# Reading a minibinder's interface with signal peptidase I

The starting design was an 86-residue minibinder that lay with its first helix along signal peptidase I, the enzyme that cuts signal peptides from exported proteins.

Target sequence: MLKKSFFFSTKVGWREATKTVGLSLLLAFGIRSFVAEARFIPSGSMEPTLQIHDRLIIDKVTYQFNSPQRGDIIVFRPPQALRQHVDRQDAPLSMDTIIKRVIGIPGDQLELKDGAVYRNQVKIREQYVAHKAKTSVQVCPPSLSKSFLGLPQVVPADHYLVLGDNRLNSYDGRCWGLVSRSDLLGRAVFRYWPVHRIGNLE

Starting binder: MRRRYYPYYYYDADDAIRYSYYRRYYRRTGRPPSPSLLRRLFLRNPADVRYYARLQRRLRDPYEILARLLYFHKYGEPAPPDLPPP

Computed backbone of the complex, before any changes:
């Protein structure tokens, strides 16, 4: 008994398959650009953790669903407090994103005392800070006439205190204050270059 | 005021703050910061401060001085002689 096969025009089937593959590829490229970003490190402010010319993968998705945690290395747009100290002539220099480490999350009380960071009245252990570097507001320029961590501060909701790991060469939350959640762009998660430094960050 | 050329290398937000403060200081006082004041304000590395003092003795353009200093601070070596003008 022969089974009758139903013959359909493969032209119609191939057009739909081509559209599906084409749309899937466009969607995959769009999603990938939305999920992750490669970024080049231009600054010594995160030394020794990040070196100038390190190339990183930035996770752009995690902070859509979760909040930054203490110790996370985050990428963000320059806060308004920072931008107000940059002349219009120098504004193109400040258009780039900033990368720093989260030290304080909402509810944390932060204080600089005896060259160290105290969080909720406990001196925190900061293994990522280069040896003998003291953490103080003396690094801050006088144009930031009231350094943010000149006095103890409590981090409000949807804000984060960030510091550079290179405590003597970083203008960070000690000086210009807090990073708003709305300015967050992502989390630095992986160094893919140079080859001998490939790996997870901290 | 002439458009300022930055070194070929990427500048960051900290550099923008340094340039802006240096420009305001120079406008207010007519002079660039002293090496000791610069150490307090911008660059705490003694090598950077010594290099700034050398640049101030050799060069007259305060913005060329700052550009060469920031190059040295970032890369640990003097900028090339043909650094583009501002």
């Amino acid at each position: 008994m022969l089974k009758k096969s139903f013959f359909f025009s493969t032209k119609v089937g191939w057009r739909e398959a081509t559209k599906t593959v084409g749309l899937s590829l466009l969607l995959a490229f769009g999603i990938r650009s939305f999920v992750a970003e490669a970024r080049f490190i231009p600054s010594g402010s995160m030394e020794p953790t990040l070196q100038i010319h390190d190339r990183l993968i930035i996770d752009k998705v995690t902070y859509q669903f979760n909040s930054p945690q203490r110790g996370d290395i985050i990428v963000f747009r320059p806060p308004q407090a920072l931008r107000q100290h940059v002349d219009r002539q120098d504004a193109p220099l400040s258009m780039d994103t900033i990368i720093k480490r989260v030290i304080g999350i909402p509810g944390d009380q932060l204080e600089l005392k005896d060259g160290a960071v105290y969080r909720n009245q406990v001196k925190i252990r900061e293994q990522y800070v280069a040896h003998k570097a003291k953490t103080s507001v003396q690094v801050c320029p006088p144009s930031l006439s009231k350094s943010f961590l000149g006095l103890p501060q409590v981090v409000p909701a949807d804000h984060y205190l960030v510091l550079g790991d290179n405590r003597l060469n970083s203008y960070d939350g000690r000086c210009w204050g807090l990073v708003s959640r709305s300015d967050l762009l992502g989390r630095a998660v992986f160094r893919y270059w140079p080859v001998h430094r490939i790996g997870n960050l901290e | 005021m002439r458009r300022r050329y930055y070194p070929y290398y990427y500048y960051d937000a900290d550099d923008a703050i340094r340039y802006s403060y240096y420009r305001r200081y120079y406008r207010r006082t007519g002079r660039p910061p002293s090496p000791s004041l610069l150490r307090r304000l911008f660059l705490r590395n003694p090598a950077d401060v010594r290099y700034y003092a050398r640049l101030q003795r050799r060069l007259r353009d305060p913005y060329e001085i700052l550009a060469r200093l920031l190059y040295f601070h970032k890369y640990g070596e003097p900028a090339p002689p043909d650094l583009p003008p501002p």

Early in helix 1, binder A13, A16 and I17 met a nonpolar patch formed by target L82, V86, L93 and I98, while binder D14 and R18 leaned on target Y171. Further along, binder S20 and several arginines faced target D87, Q89 and D90. The preceding loop and helices 2 and 4 made the other contacts. All structures and binding effects here are model predictions, so experiments might disagree.

Each trial edited the best design so far, called the baseline.

## Helix 1 and the loop leading into it

Trial 1 made Y10→R in the loop before helix 1, which gave a better predicted binder. The tyrosine had rested against target P42 and hydrogen-bonded to target D96, whereas the arginine only grazed P42. Elsewhere, binder Y75 reached target I52 and binder P86 reached target L93. A positive charge near the acidic D96 may have helped, but no salt bridge appeared, so the benefit could have been indirect. R10 was carried forward.

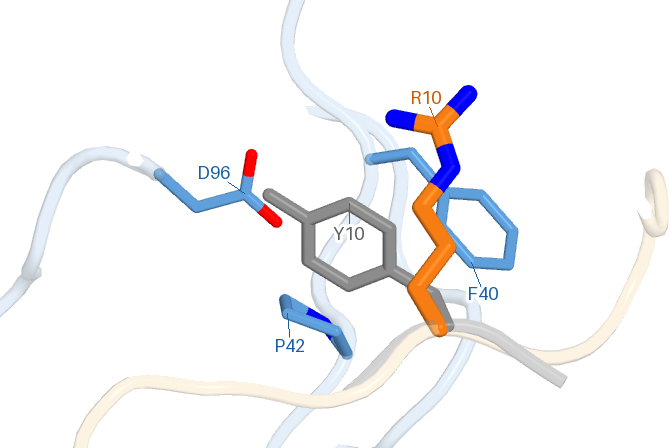
Y10→R near target F40, P42 and D96, with the old side chain gray, the new one orange and target residues blue. Each close-up shows one of several predicted models, with close polar atoms joined by dashes; the text counts only contacts that most of the models share.

Trial 2, with D14→H in helix 1, was a far weaker predicted hit than the baseline. The aspartate had touched target Y171 and hydrogen-bonded to its backbone, but the variant could not be placed reliably. A short carboxylate probably suited this spot better than a larger, mostly neutral ring. D14 stayed.

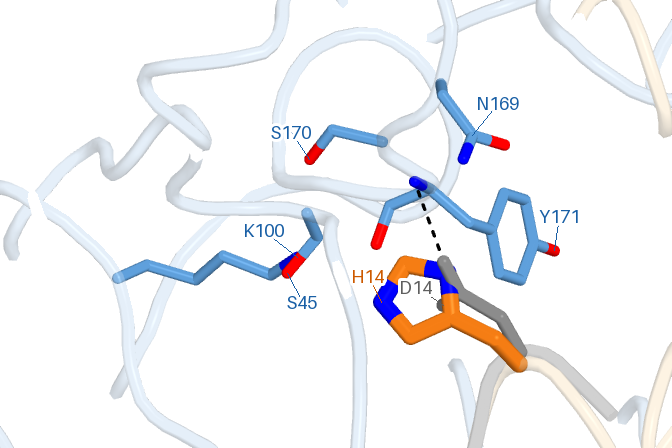
D14→H among target S45, K100, N169, S170 and Y171.

In trial 3, introducing R23→M and R27→D in helix 1 with F42→Y in helix 2 sharply lowered predicted binding. Both arginines had hydrogen-bonded to target Q89, and R23 had formed a salt bridge with target D90, while binder F42 had only brushed target Y171. No dependable pose emerged. Removing positive charges and adding a negative one beside an acidic stretch was a plausible cause, though the edits were not separated. All were dropped.

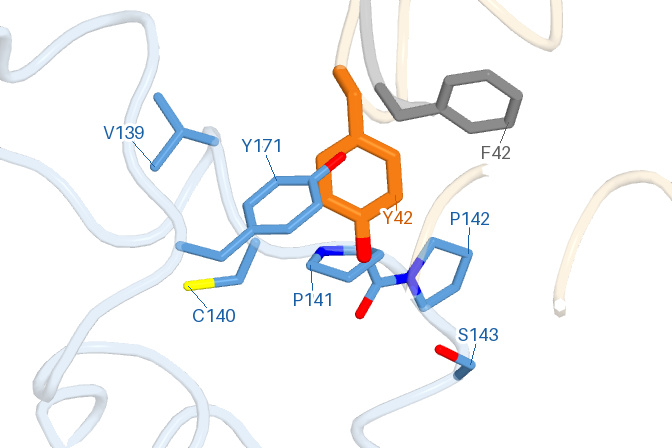
F42→Y near target V139 through S143 and Y171, with the variant overlaid on the earlier pose.

Trial 4 combined D14→R and S20→H in helix 1 with L41→F in helix 2, and computed affinity fell steeply. Binder S20 had fitted against target V86, hydrogen-bonding to target D90 and the backbone of D87, and binder L41 had met target P142. The variant had no trustworthy placement and was discarded. Histidine may have been too bulky for the serine's niche, but the charge reversal at binder position 14, beside target Y171, was just as suspect.

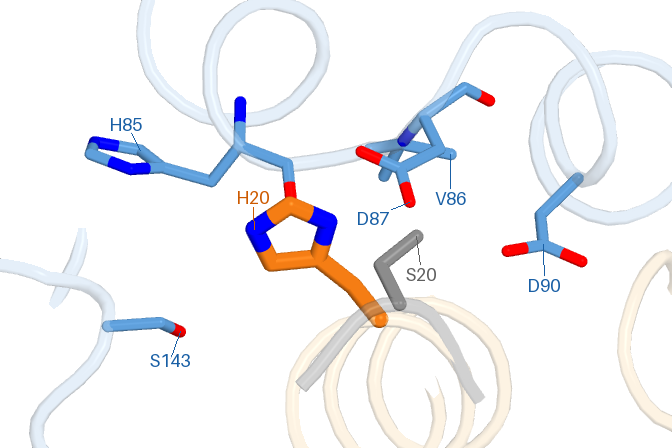
S20→H beside target H85, V86, D87 and D90, with the variant superimposed on the earlier pose.

In trial 5, the loop edit D12→E made for a worse modelled binder and was not kept. Both side chains touched target S43 and hydrogen-bonded to it, so the contacts did not explain the loss. Glutamate's extra methylene may have made the same bond costlier to hold in place.

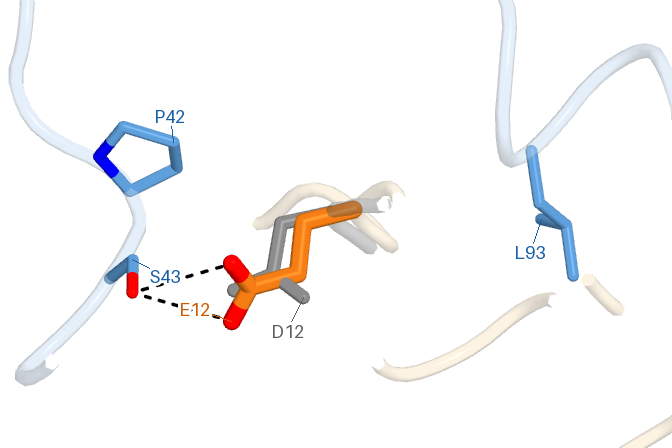
D12→E with target P42, S43 and L93.

Trial 6 put R18→T into helix 1 and produced a much weaker predicted hit. The arginine had lain against target Y171 and hydrogen-bonded to both it and target N169. With threonine, no convincing pose was found. A short, branched side chain probably could not reach those partners, and threonine is also less comfortable in a helix. R18 remained.

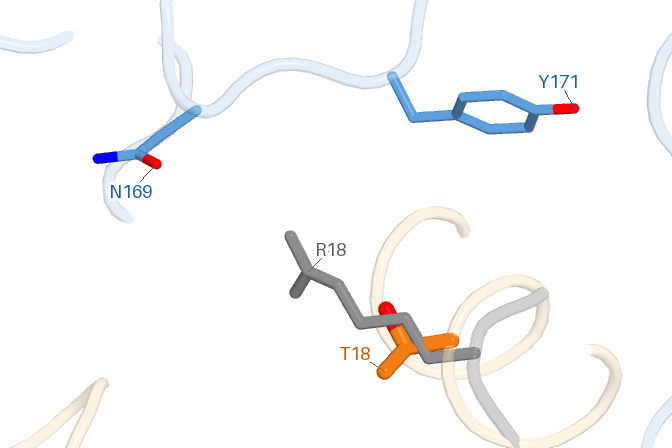
R18→T beside target N169 and Y171.

## The nonpolar patch under helix 1

Introducing A13→F, Y19→W and R24→L, all in helix 1, left predicted binding about the same in trial 7. Where the alanine had touched only target I98, phenylalanine also reached target P78, L82 and V86. However, binder position 19 gave up target L93, position 24 lost its salt bridge to target D87, and binder S20 and R23 lost some contacts too. Gains and losses may have cancelled, and the baseline stood.

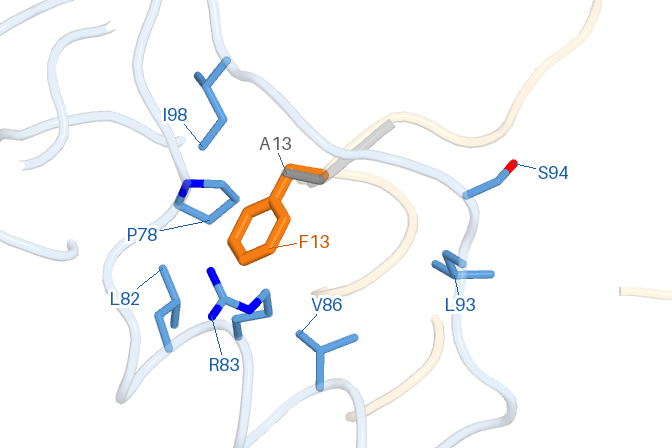
A13→F among target P78, L82, V86 and I98.

For the A13→L variant in trial 8, computed affinity fell. Leucine added target P78 and L82 to the I98 contact, but binder A16 left target L93, binder Y21 left target S143, and binder R23 lost its hydrogen bond to target Q89. Leucine's shape may have nudged the helix, so that more local contact came at its neighbours' expense. The alanine was retained.

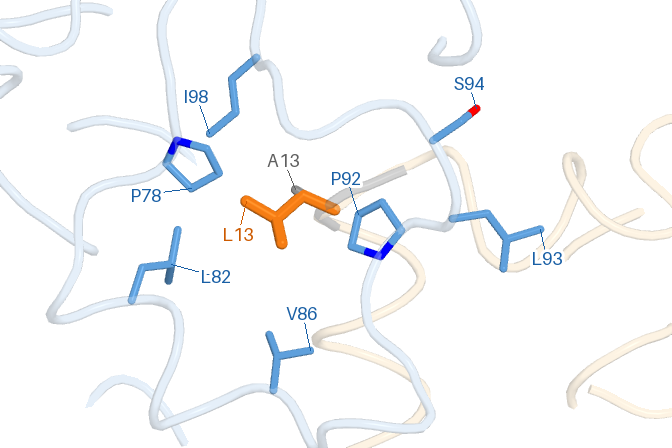
A13→L with target P78, L82, L93 and I98.

## Helix 2 and the surface around target Y171

In trial 9, L41→Y in helix 2, R44→M in the following loop and P46→A in helix 3 made for a better predicted binder. The leucine had touched target P142 alone. Tyrosine spread across target C140, P141 and P142, and its backbone hydrogen-bonded to target Y171. Binder R44 had only skimmed the target, and neither M44 nor A46 held a lasting contact. Binder I17 gained target L144 and binder L43 gained target V139 and S170, although binder D14 lost its hydrogen bond and R24 its salt bridge.

Aromatic rings stack well against prolines, which made the tyrosine an appealing explanation, but the other edits could have helped by reshaping the loop. All three entered the baseline.

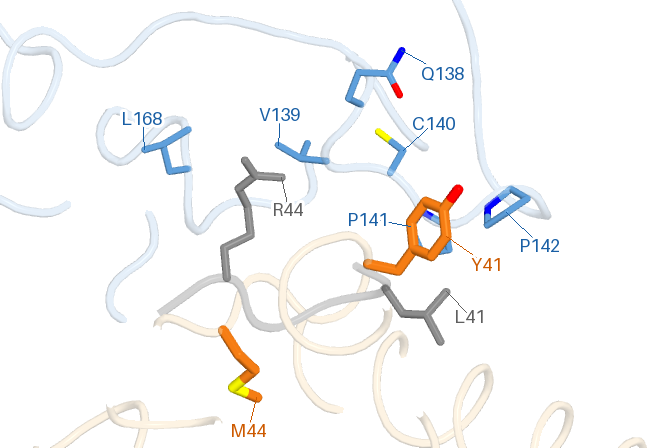
L41→Y and R44→M along target Q138 through P142 and L168.

Trial 10, with Y41→P, was a weaker predicted hit than this new baseline. The backbone hydrogen bond to target Y171 survived, but the contacts with target C140, P141 and P142 disappeared. That supported a role for the aromatic ring, though proline may also have distorted helix 2. Y41 stayed.

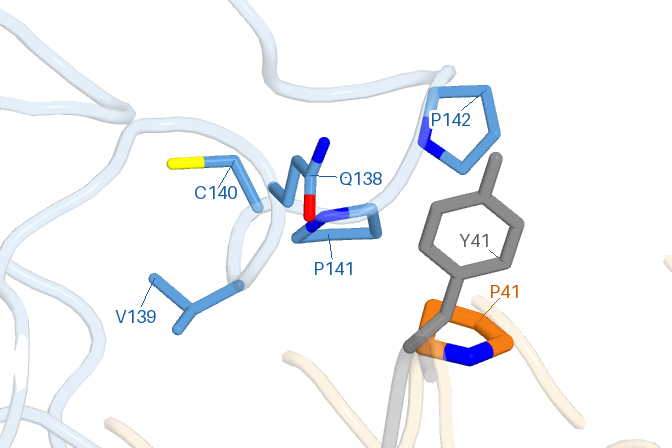
Y41→P beside target Q138 through P142.

Introducing R18→E into helix 1 lowered modelled binding in trial 11. Glutamate still touched target Y171 and hydrogen-bonded to it, but the arginine's bond to target N169 was gone. Binder Y41 also slipped off target C140 and P141. Keeping hold of Y171 might explain why reversing the charge cost less than threonine had on the earlier baseline. The edit was dropped.

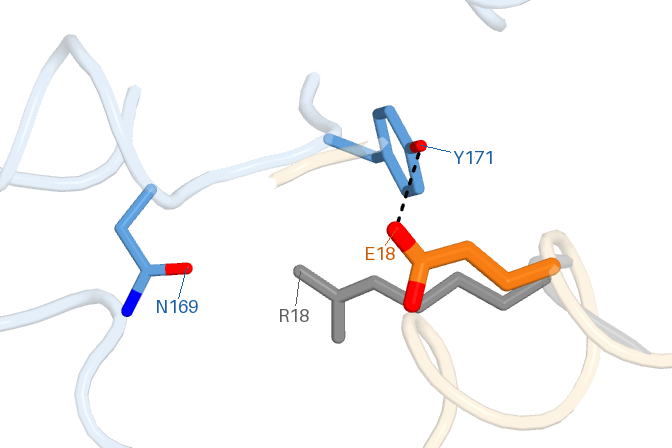
R18→E with target N169 and Y171.

Trial 12 combined D14→F in helix 1, R40→H in helix 2 and K74→Q in helix 4, and predicted affinity fell far below the baseline's. The binder adopted a different pose. Position 14 lost target Y171, position 40 lost its faint contact with target Q138 and V139, and position 74 moved from target P42 and I52 to target S94. Every variant lacking binder D14 had now fared much worse, although only histidine had been tested alone. None of these edits was kept.

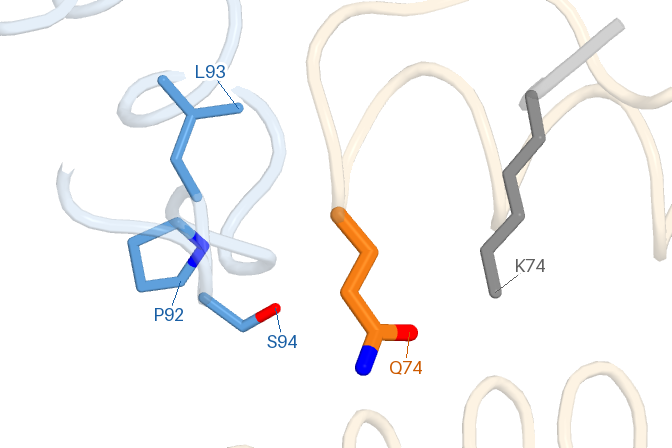
K74→Q near target P92, L93 and S94, with the old binder overlaid on the new pose.

In trial 13, L43→Y in the loop after helix 2 made for an essentially unchanged binder in the predictions. Tyrosine kept target N169 and Y171, lost S170, reached Q138, and hydrogen-bonded to the backbone of V139, which leucine had simply touched. Helix 1 both gained and lost contacts. The site seemed to accept a larger ring without rewarding it, and L43 stayed.

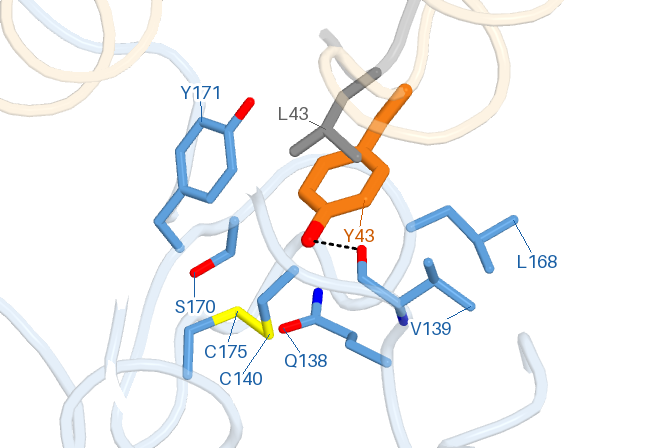
L43→Y among target Q138, V139, S170 and Y171.

## Helix 1 along target H85 to I98

Trial 14 joined the loop edit D12→E to A16→L and R24→H in helix 1, giving a far weaker predicted hit. In the baseline, binder D12 had bonded to target S43, A16 had nestled among target V86, L93 and S94, and R24 had bonded to the backbone of target H85. The pose changed, and none of the replacements kept a stable contact. Crowding at binder position 16 was a reasonable guess, but D12→E had already hurt by itself. The set was discarded.

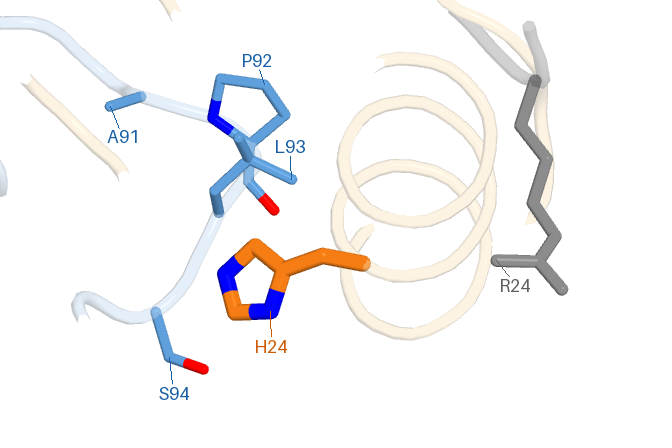
R24→H with target A91 through S94, with the old binder superimposed on the new pose.

Introducing A13→T in trial 15 left computed binding intact. Threonine kept target I98 and added target M95, while binder A16 traded target L93 and S94 for M95. This looked like an even exchange, suggesting that the position could take a small polar group. The baseline kept its alanine.

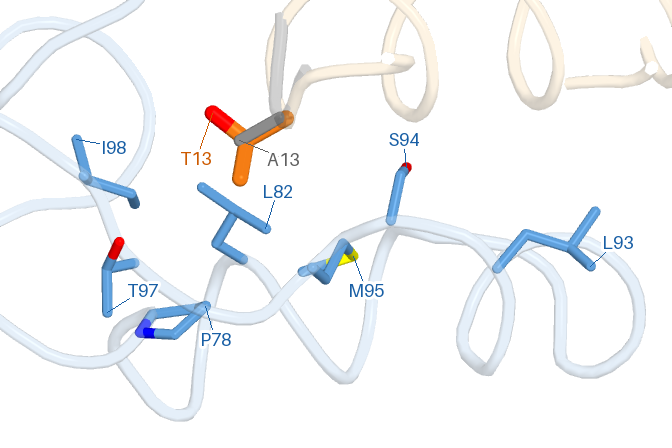
A13→T near target L93, S94, M95 and I98.

For trial 16, with S20→A in helix 1, Y41→L in helix 2 and K74→R in helix 4, predicted affinity fell sharply. Alanine touched target Q89 but lacked the serine's hydrogen bonds to target D87 and D90. Leucine kept the backbone bond to target Y171 but lost target C140 through P142. Arginine only grazed target P42, whereas lysine had bonded to its backbone and touched target I52. These mild-looking edits probably weakened several anchors at once, and none was adopted.

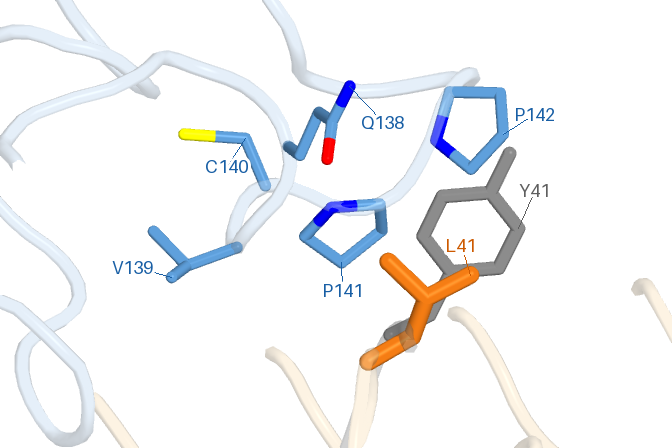
Y41→L alongside target Q138 through P142.

## The interface as a whole

The best design was the one from trial 9, carrying Y10→R, L41→Y, R44→M and P46→A. It was predicted to bind far better than the start, with a confidently modelled interface.

Final binder: MRRRYYPYYRYDADDAIRYSYYRRYYRRTGRPPSPSLLRRYFLMNAADVRYYARLQRRLRDPYEILARLLYFHKYGEPAPPDLPPP

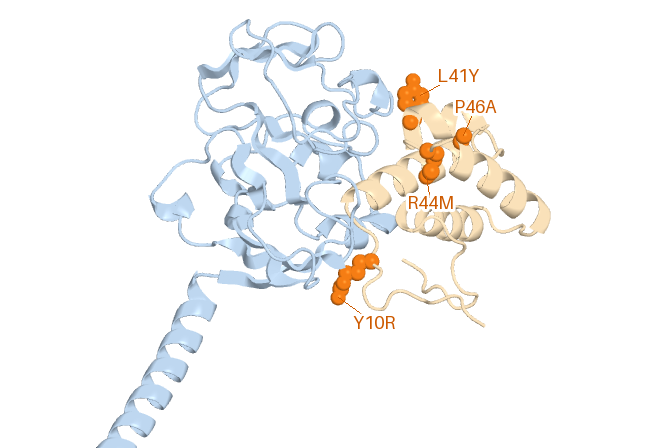
The final complex, with the target pale blue, the binder pale orange and side chains that differ from the start as orange spheres.

The predictions favored an interface carried by helix 1. Binder A16 and I17 supplied nonpolar contact, a small hydroxyl side chain at position 20 bonded to target D87 and D90, and arginines at 23 and 27 matched those same acids. That evidence came from contacts and combined edits. Single edits gave firmer support for aspartate at binder positions 12 and 14, and for arginine at 18, long enough to span target N169 and Y171.

Outside that helix, the predictions favored arginine over tyrosine at binder position 10, and a tyrosine at 41 lying over the target's prolines, introduced together with M44 and A46. Binder position 43 accepted leucine or tyrosine, and binder H73, K74 and Y75 added contacts from helix 4.

They disfavored lengthening binder D12, replacing D14 or R18, and putting proline at 41. Combinations that enlarged A16, replaced S20 or removed the positive charges at 23 and 27 also fared badly. At binder position 13, extra contact brought no predicted gain: leucine was worse, while threonine alone and phenylalanine in combination only matched alanine.